Designing a nanobody against an IS3 family transposase

Target, a bacterial IS3 family transposase or part of one: MINFTRKKTSRKKHSAAFKAQVAIEAIKEQETLSELSKRFGVHPQMISTWKREFLSRSPEIFSTKAPDEEDEKRE

Starting nanobody, numbered sequentially along the chain: QVQLQESGGGLVQAGGSLRLSCAASGNLSSIIARGWYRQAPGKEREFVAGIVFFLKHYADSVKGRFTISRDNAKNTVYLQMNSLKPEDTAVYYCAAYDYLRRLFYWGQGTQVTVSS

The predicted pose of the binder on its target:
């Protein structure tokens, strides 16, 4: 219900940028999942899930069509 | 803020080899992926090979013939191209993906021409 959507703010709808940041830090393996959980305020299981999702979908970084160079690489 | 410089292109006979290099400079702290694309005349730019952290990925058309590698001390990514075919003729562009800006930086391109 919309109540679930209200809880979205408690979930915060972890933005794509935030999820990527957390996954990248987890991939570096410079901190444990527990340490990352405390630093980012995210449950360790969710961090582990985001790390796996990022790695499994990493080819999509290259599969996203290259920016249309004809359209101004914004130079 | 990130500059990429390709080198190593040229003319080579079919069956031959070339090694492309892509030196990166600037602020690389948010670059998580480096790779190669190519564009043949009249065609769309297409992915060739790339590295995300430690994971290597290849387009099906080049698997087994091309090898991507990295020298972190030189901030340089290489594309070793073996068993070249006329179909590999293209301008090859190196790319770097910035995850904070969500965009690619591109080199100027280097021509690879494979003659039969």
């Amino acid at each position: 219900m919309i109540n679930f959507t209200r809880k979205k703010t408690s979930r915060k709808k972890h933005s794509a940028a935030f999820k990527a940041q957390v996954a990248i830090e987890a991939i570096k393996e410079q901190e444990t999942l527990s340490e990352l959980s405390k630093r980012f305020g995210v449950h360790p299981q969710m961090i582990s899930t985001w790390k796996r999702e990022f790695l499994s979908r990493s080819p999509e970084i290259f599969s996203t069509k290259a920016p249309d160079e004809e359209d101004e690489k914004r130079e | 803020q990130v500059q990429l410089q390709e080198s190593g292109g040229g003319l080579v006979q079919a069956g031959g080899s070339l090694r492309l290099s892509c030196a990166a400079s600037g602020n690389l702290s948010s670059i998580i992926a480096r790779g190669w694309y190519r564009q043949a005349p009249g065609k769309e730019r297409e992915f060739v090979a790339g590295i995300v952290f430690f994971l290597k990925h290849y387009a099906d058309s080049v698997k087994g013939r091309f090898t991507i590698s990295r020298d972190n001390a030189k901030n340089t990514v290489y594309l070793q191209m073996n068993s070249l075919k006329p179909e590999d003729t293209a301008v090859y562009y190196c790319a770097a993906y910035d995850y904070l800006r969500r965009l690619f930086y591109w080199g100027q391109g280097t021509q690879v021409t494979v003659s039969s």

Every structure and outcome here is computed, and none has been confirmed by experiment.

1. Is binding up, down or flat after changing the binder's arginine 102 to lysine and leucine 103 to isoleucine? Prediction: flat. In CDR3, Arg102 only brushes the target's Ala16 and Ala17, and Lys102 has no lasting contact. Ile103 grazes the target's Glu70, where leucine had no steady partner. Conservative replacements at the fringe apparently matter little, and the starting design remains the template.

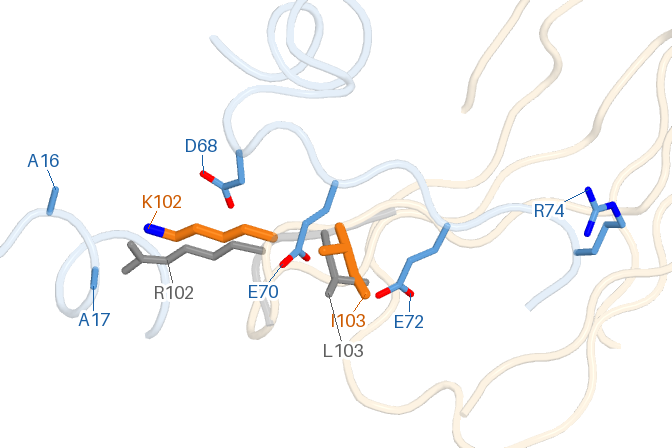
Arginine 102 to lysine and leucine 103 to isoleucine, with old side chains gray, new ones orange and target residues, including Ala16, Ala17 and Glu70, blue. These views use one predicted model apiece and draw its polar contacts as dashes; the text counts only contacts that most of the models share.

2. Does the variant with isoleucine 32 to tyrosine and phenylalanine 53 to valine bind less well than the template? Prediction: no, about as well. In CDR1, Tyr32 keeps the target's Ile24 but loses its Phe54. In CDR2, Val53 likewise gives up that ring while holding the target's Ile24 and Ile27. The binder's Val52 picks up the ring instead, among other shifts that may compensate. The template stays.

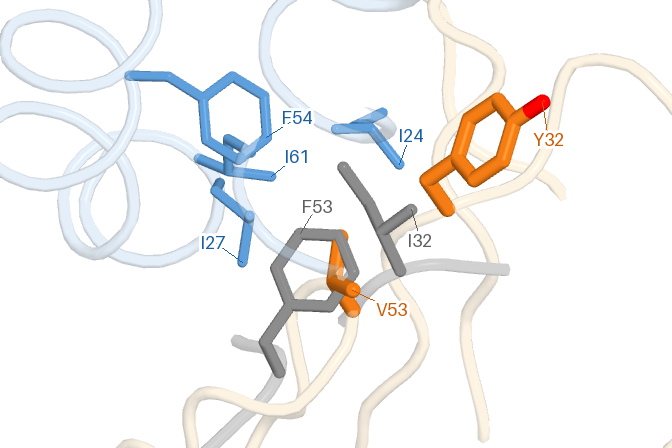
Isoleucine 32 to tyrosine and phenylalanine 53 to valine, with the target's Ile24, Ile27 and Phe54.

3. If leucine 55 to aspartate and tyrosine 99 to leucine go into the binder, is the complex more or less stable? Prediction: much less stable. In the template, Leu55 of CDR2 meets the target's own Leu55, and Tyr99 of CDR3 rests against the target's Ile24. The variant cannot be placed reliably. A charge beside a greasy side chain, or the loss of an aromatic ring, could be responsible.

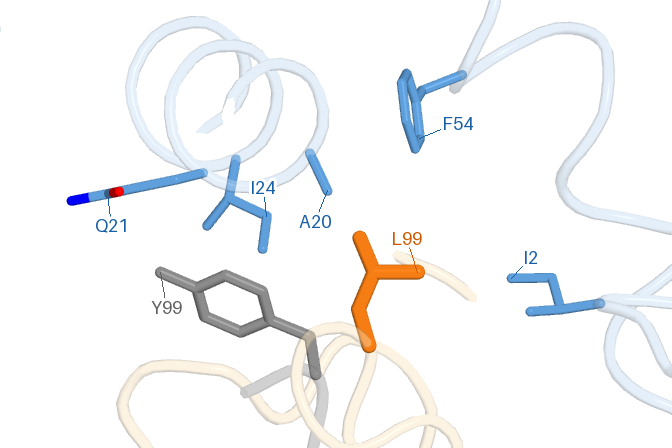
Tyrosine 99 to leucine, with the target's Ala20, Gln21 and Ile24.

4. With isoleucine 51 to phenylalanine, valine 52 to glycine and tyrosine 97 to tryptophan, is binding tightened or loosened? Prediction: loosened, by the look of it, and the binding position becomes uncertain. The template's Ile51 hardly reaches the target's Phe62, but Val52 nestles among the target's Ser58, Ile61 and Phe62, and Tyr97 in CDR3 leans on that Ile61. Glycine may leave a hollow, though either enlarged side chain could also interfere.

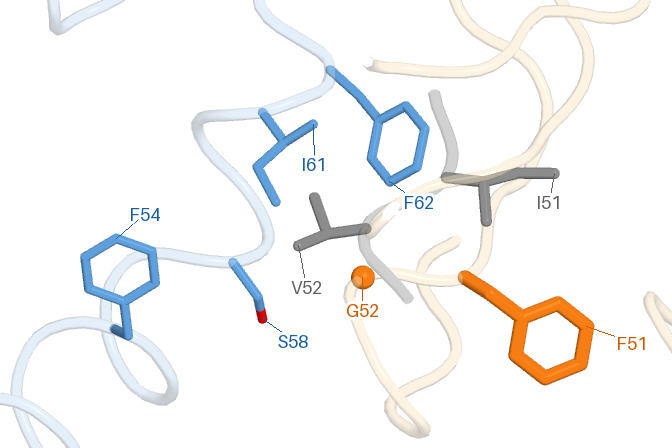
Valine 52 to glycine and isoleucine 51 to phenylalanine, with the target's Ser58, Ile61 and Phe62.

5. Are isoleucine 32 to arginine and leucine 103 to serine likely to hurt the interaction? Prediction: yes, badly, with no dependable placement on the target. The binder's Leu103 has no steady contact to lose, whereas Ile32 lies against the target's Ile24 and Phe54. Since uncharged tyrosine is tolerated there in variant 2, a charge on this hydrophobic patch is the likelier cause.

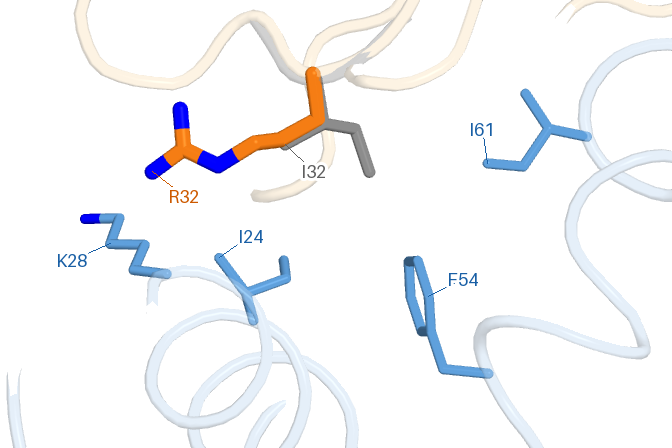
Isoleucine 32 to arginine, laid onto the template's pose, with the target's Ile24, Lys28 and Phe54.

6. Which way does binding move after glycine 50 to serine and phenylalanine 53 to leucine? Prediction: sharply down, and no clear binding arrangement emerges. The template's Phe53 spans the target's Ile24, Ile27 and Phe54, yet variant 2 manages with valine there. That casts suspicion on CDR2 position 50, where glycine just touches the target's Phe62 and a side chain may not fit.

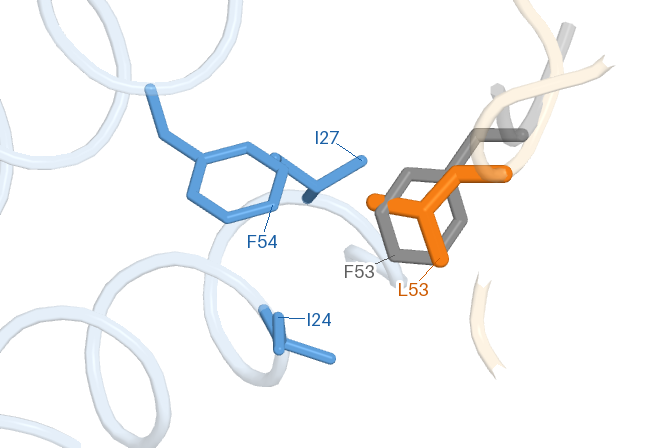
Phenylalanine 53 to leucine, with the target's Ile24, Ile27 and Phe54.

7. Does the variant with isoleucine 51 to methionine and phenylalanine 54 to valine bind less well than the template? Prediction: no, just about as well. Met51 skims the target's Phe62 as isoleucine did. Val54 loses the contact that the binder's phenylalanine made with the target's Leu55, which suggests that this CDR2 contact is dispensable. The starting design is still the template.

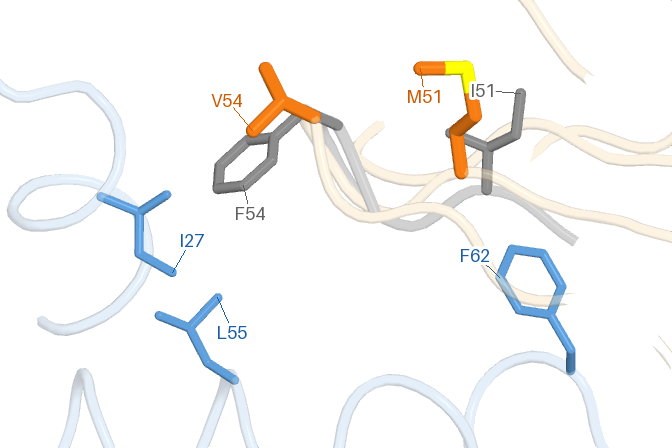
Phenylalanine 54 to valine and isoleucine 51 to methionine, with the target's Leu55 and Phe62.

8. With isoleucine 51 to methionine, phenylalanine 54 to tyrosine and tyrosine 99 to tryptophan, is the complex more or less stable? Prediction: more stable. The binder's Met51 remains marginal, and Tyr54 has no steady hold on the target's Leu55. Trp99, however, extends beyond the target's Ile24 to Ala20 and Gln21 on the same helix. Its broad ring plausibly buries more surface, although it is not tested alone. All three replacements enter the template.

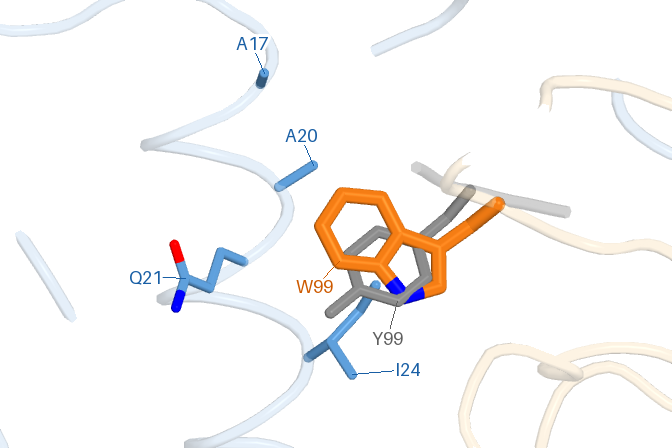
Tyrosine 99 to tryptophan, with the target's Ala20, Gln21 and Ile24.

9. Do glycine 50 to valine and phenylalanine 104 to lysine tighten or loosen binding? Prediction: they appear to loosen it greatly, leaving the complex poorly defined. In the template's CDR3, Phe104 sits against the target's Ile61 and Pro67, nonpolar neighbors ill suited to lysine's charge. Valine may also crowd the spot beside the target's Phe62, echoing variant 6.

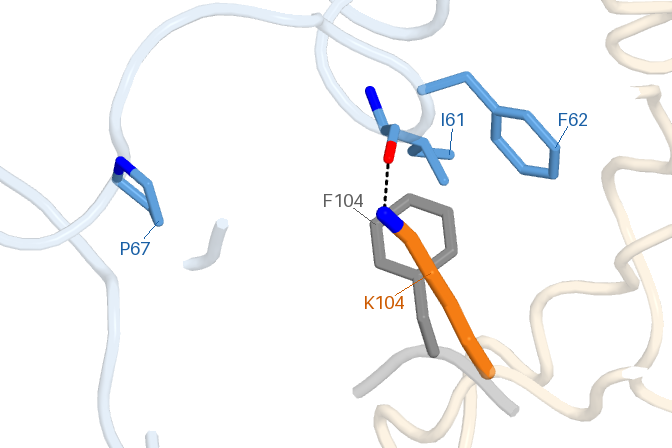
Phenylalanine 104 to lysine, with the target's Ile61, Phe62 and Pro67.

10. Should we expect isoleucine 32 to tryptophan and phenylalanine 53 to tryptophan to harm the interaction? Prediction: yes, severely, and the binder finds no convincing position. Both original residues touch the target's Ile24, with Ile32 also reaching its Phe54 and Phe53 its Ile27. Variant 2 enlarges one and shrinks the other, whereas enlarging both may overfill their shared patch.

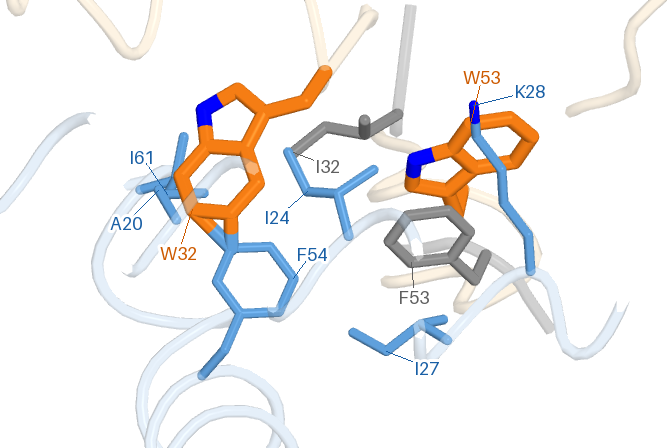
Isoleucine 32 to tryptophan and phenylalanine 53 to tryptophan, with the target's Ile24, Ile27 and Phe54.

11. Is binding up, down or flat after phenylalanine 53 to valine, tryptophan 99 to serine and phenylalanine 104 to methionine? Prediction: far down, with no trustworthy geometry. The binder loses rings that met the target's Ile24 and Ile27, its Ala20 and Gln21, and its Ile61 and Pro67, respectively. Val53 has been tolerated before, so a leading suspect is Ser99, too small and polar to cover the helix as tryptophan does.

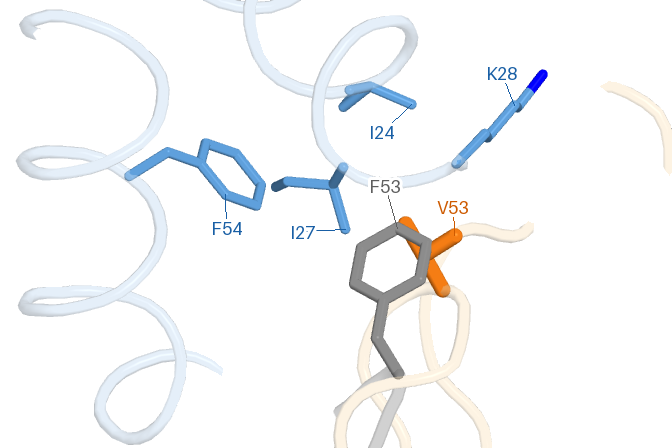
Phenylalanine 53 to valine, with the target's Ile24, Ile27 and Phe54.

12. Does the variant with histidine 57 to proline and phenylalanine 104 to methionine bind less well than the template? Prediction: no, it binds better. In CDR2, Pro57 keeps the target's Phe62 but drops Pro59, while Met104 leaves the target's Pro67 and only grazes Ile61. These losses do not explain the gain, but a reseating might: the binder's Ile32 and Ala33 now reach the target's Ile61, and Phe53 regains the target's Phe54, though Val52 and Leu55 lose contacts. Both replacements join the template.

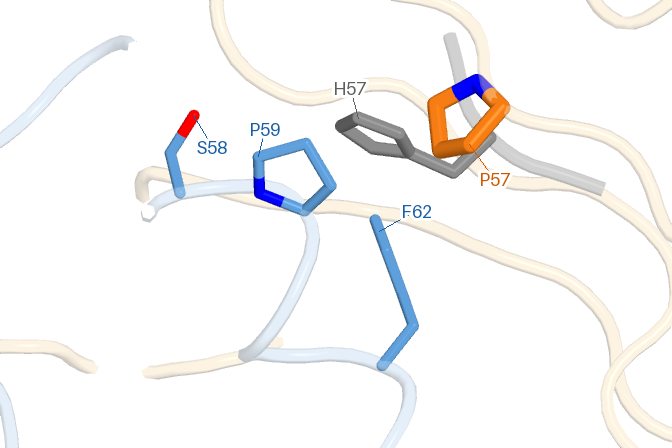
Histidine 57 to proline, with the target's Ser58, Pro59 and Phe62.

13. If arginine 34 to lysine, tyrosine 54 to aspartate and proline 57 to threonine go in, how stable is the complex by comparison? Prediction: about equally stable. In CDR1, Lys34 is as marginal to the target's Phe62 as arginine was. Asp54 lets go of the target's Leu55, which tyrosine touches in this template, and Thr57 trades Phe62 for a slight touch on Pro59. Binder positions 54 and 57 seem able to take polar residues. The template is unchanged.

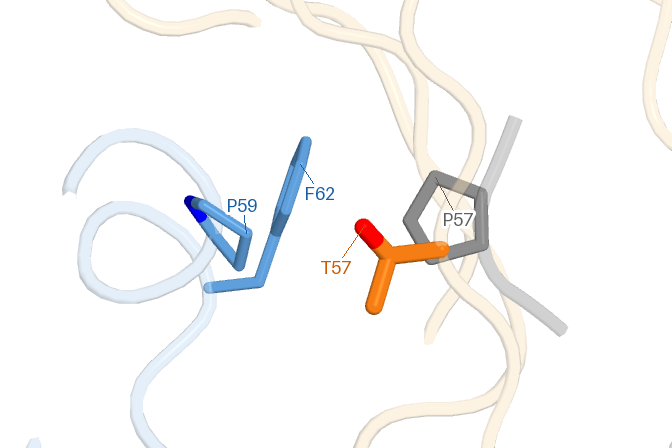
Proline 57 to threonine, with the target's Pro59 and Phe62.

14. With tyrosine 97 to asparagine and arginine 102 to tyrosine, is binding tightened or loosened? Prediction: loosened a great deal, it seems. Asn97 still meets the target's Ile61, and Tyr102 brushes the target's Ala17 where arginine brushed Ala16 and Asp71. The contacts alone do not account for the drop, though a small polar amide may be a poorer partner for isoleucine than a ring.

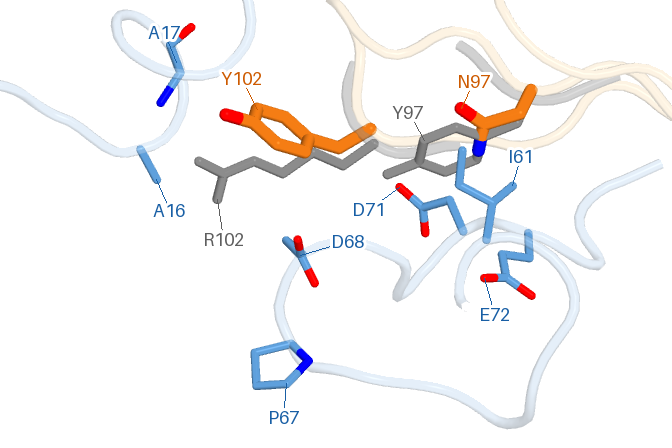
Tyrosine 97 to asparagine and arginine 102 to tyrosine, with the target's Ala16, Ala17, Ile61 and Asp71.

15. Are valine 52 to proline and arginine 102 to glycine likely to hurt the interaction? Prediction: no, they should actually help. Pro52 retains the target's Ser58 and Phe62 and adds Pro59, while Gly102 sheds only faint contacts. The binder's Leu55 returns to the target's Leu55, and Pro57 slips off Phe62. Proline's compact ring may fit this spot and stiffen CDR2, though its share is not isolated. Both replacements pass into the template.

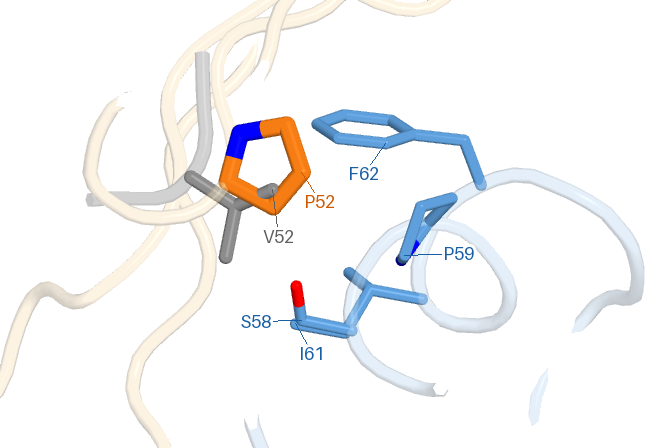
Valine 52 to proline, with the target's Ser58, Pro59 and Phe62.

16. Where does binding go after glycine 50 to phenylalanine, phenylalanine 53 to leucine and tyrosine 54 to leucine? Prediction: steeply down, with no reliable fit. The template's Phe53 now spans the target's Ile24, Ile27, Phe54, Leu55 and Ser58, so leucine may cover too little. Binder position 54, beside the target's Leu55, has been forgiving, but every variant lacking Gly50 fares badly, pointing again to crowding near the target's Phe62.

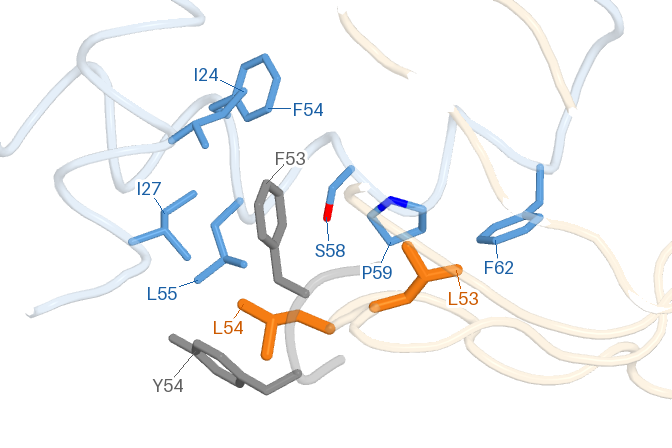
Phenylalanine 53 to leucine and tyrosine 54 to leucine, laid onto the template's pose, with the target's Ile24, Ile27, Phe54 and Leu55.

17. Does the variant with alanine 33 to serine and glycine 35 to alanine bind less well than the template? Prediction: yes, far less well, and its placement is uncertain. In the template's CDR1, Ala33 tucks against the target's Ile61 and Phe62, and Gly35 lies just within reach of that Phe62. An added hydroxyl or methyl group may be too much for this close, nonpolar fit.

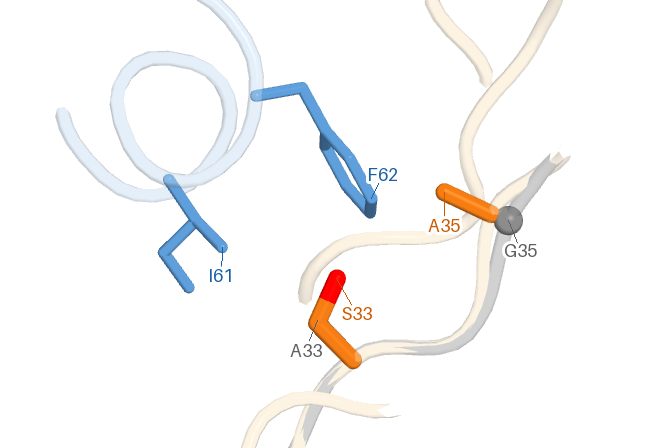
Alanine 33 to serine and glycine 35 to alanine, laid onto the template's pose, with the target's Ile61 and Phe62.

The best design overall is variant 15, which carries Met51, Pro52, Tyr54, Pro57, Trp99, Gly102 and Met104. It is predicted to bind far better than the starting design, with moderate confidence in the modelled interface.

Final sequence: QVQLQESGGGLVQAGGSLRLSCAASGNLSSIIARGWYRQAPGKEREFVAGMPFYLKPYADSVKGRFTISRDNAKNTVYLQMNSLKPEDTAVYYCAAYDWLRGLMYWGQGTQVTVSS

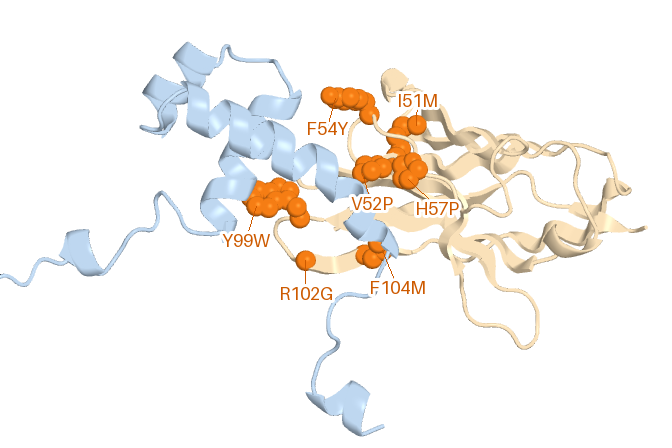
The whole final complex, with the target pale blue, the binder pale orange and side chains that differ from the start as orange spheres.

The predictions favor a largely hydrophobic binder surface fitted to the target's helices. Around the target's Ile24, they favor a broad aromatic at binder position 99, also covering the target's Ala20 and Gln21, together with an uncharged residue such as Ile32 and a nonpolar one such as Phe53. Along the target's Leu55 to Pro59, they favor the binder's Leu55 and a compact Pro52.

At the target's Ile61 and Phe62, the favored arrangement keeps the binder's Ala33, Gly35 and Gly50 small, amid the rings of Tyr97 and the framework's Phe47 and Tyr37, the last hydrogen bonding to the backbone of Phe62. Binder positions 54 and 57 look more permissive.

Because replacements are always tested in groups, the cautions are inferences. The predictions argue against charge at binder positions 32, 55 and 104, tryptophan at both 32 and 53, loss of the ring at 97 or 99, and added bulk where the binder presses close to the target's Phe62.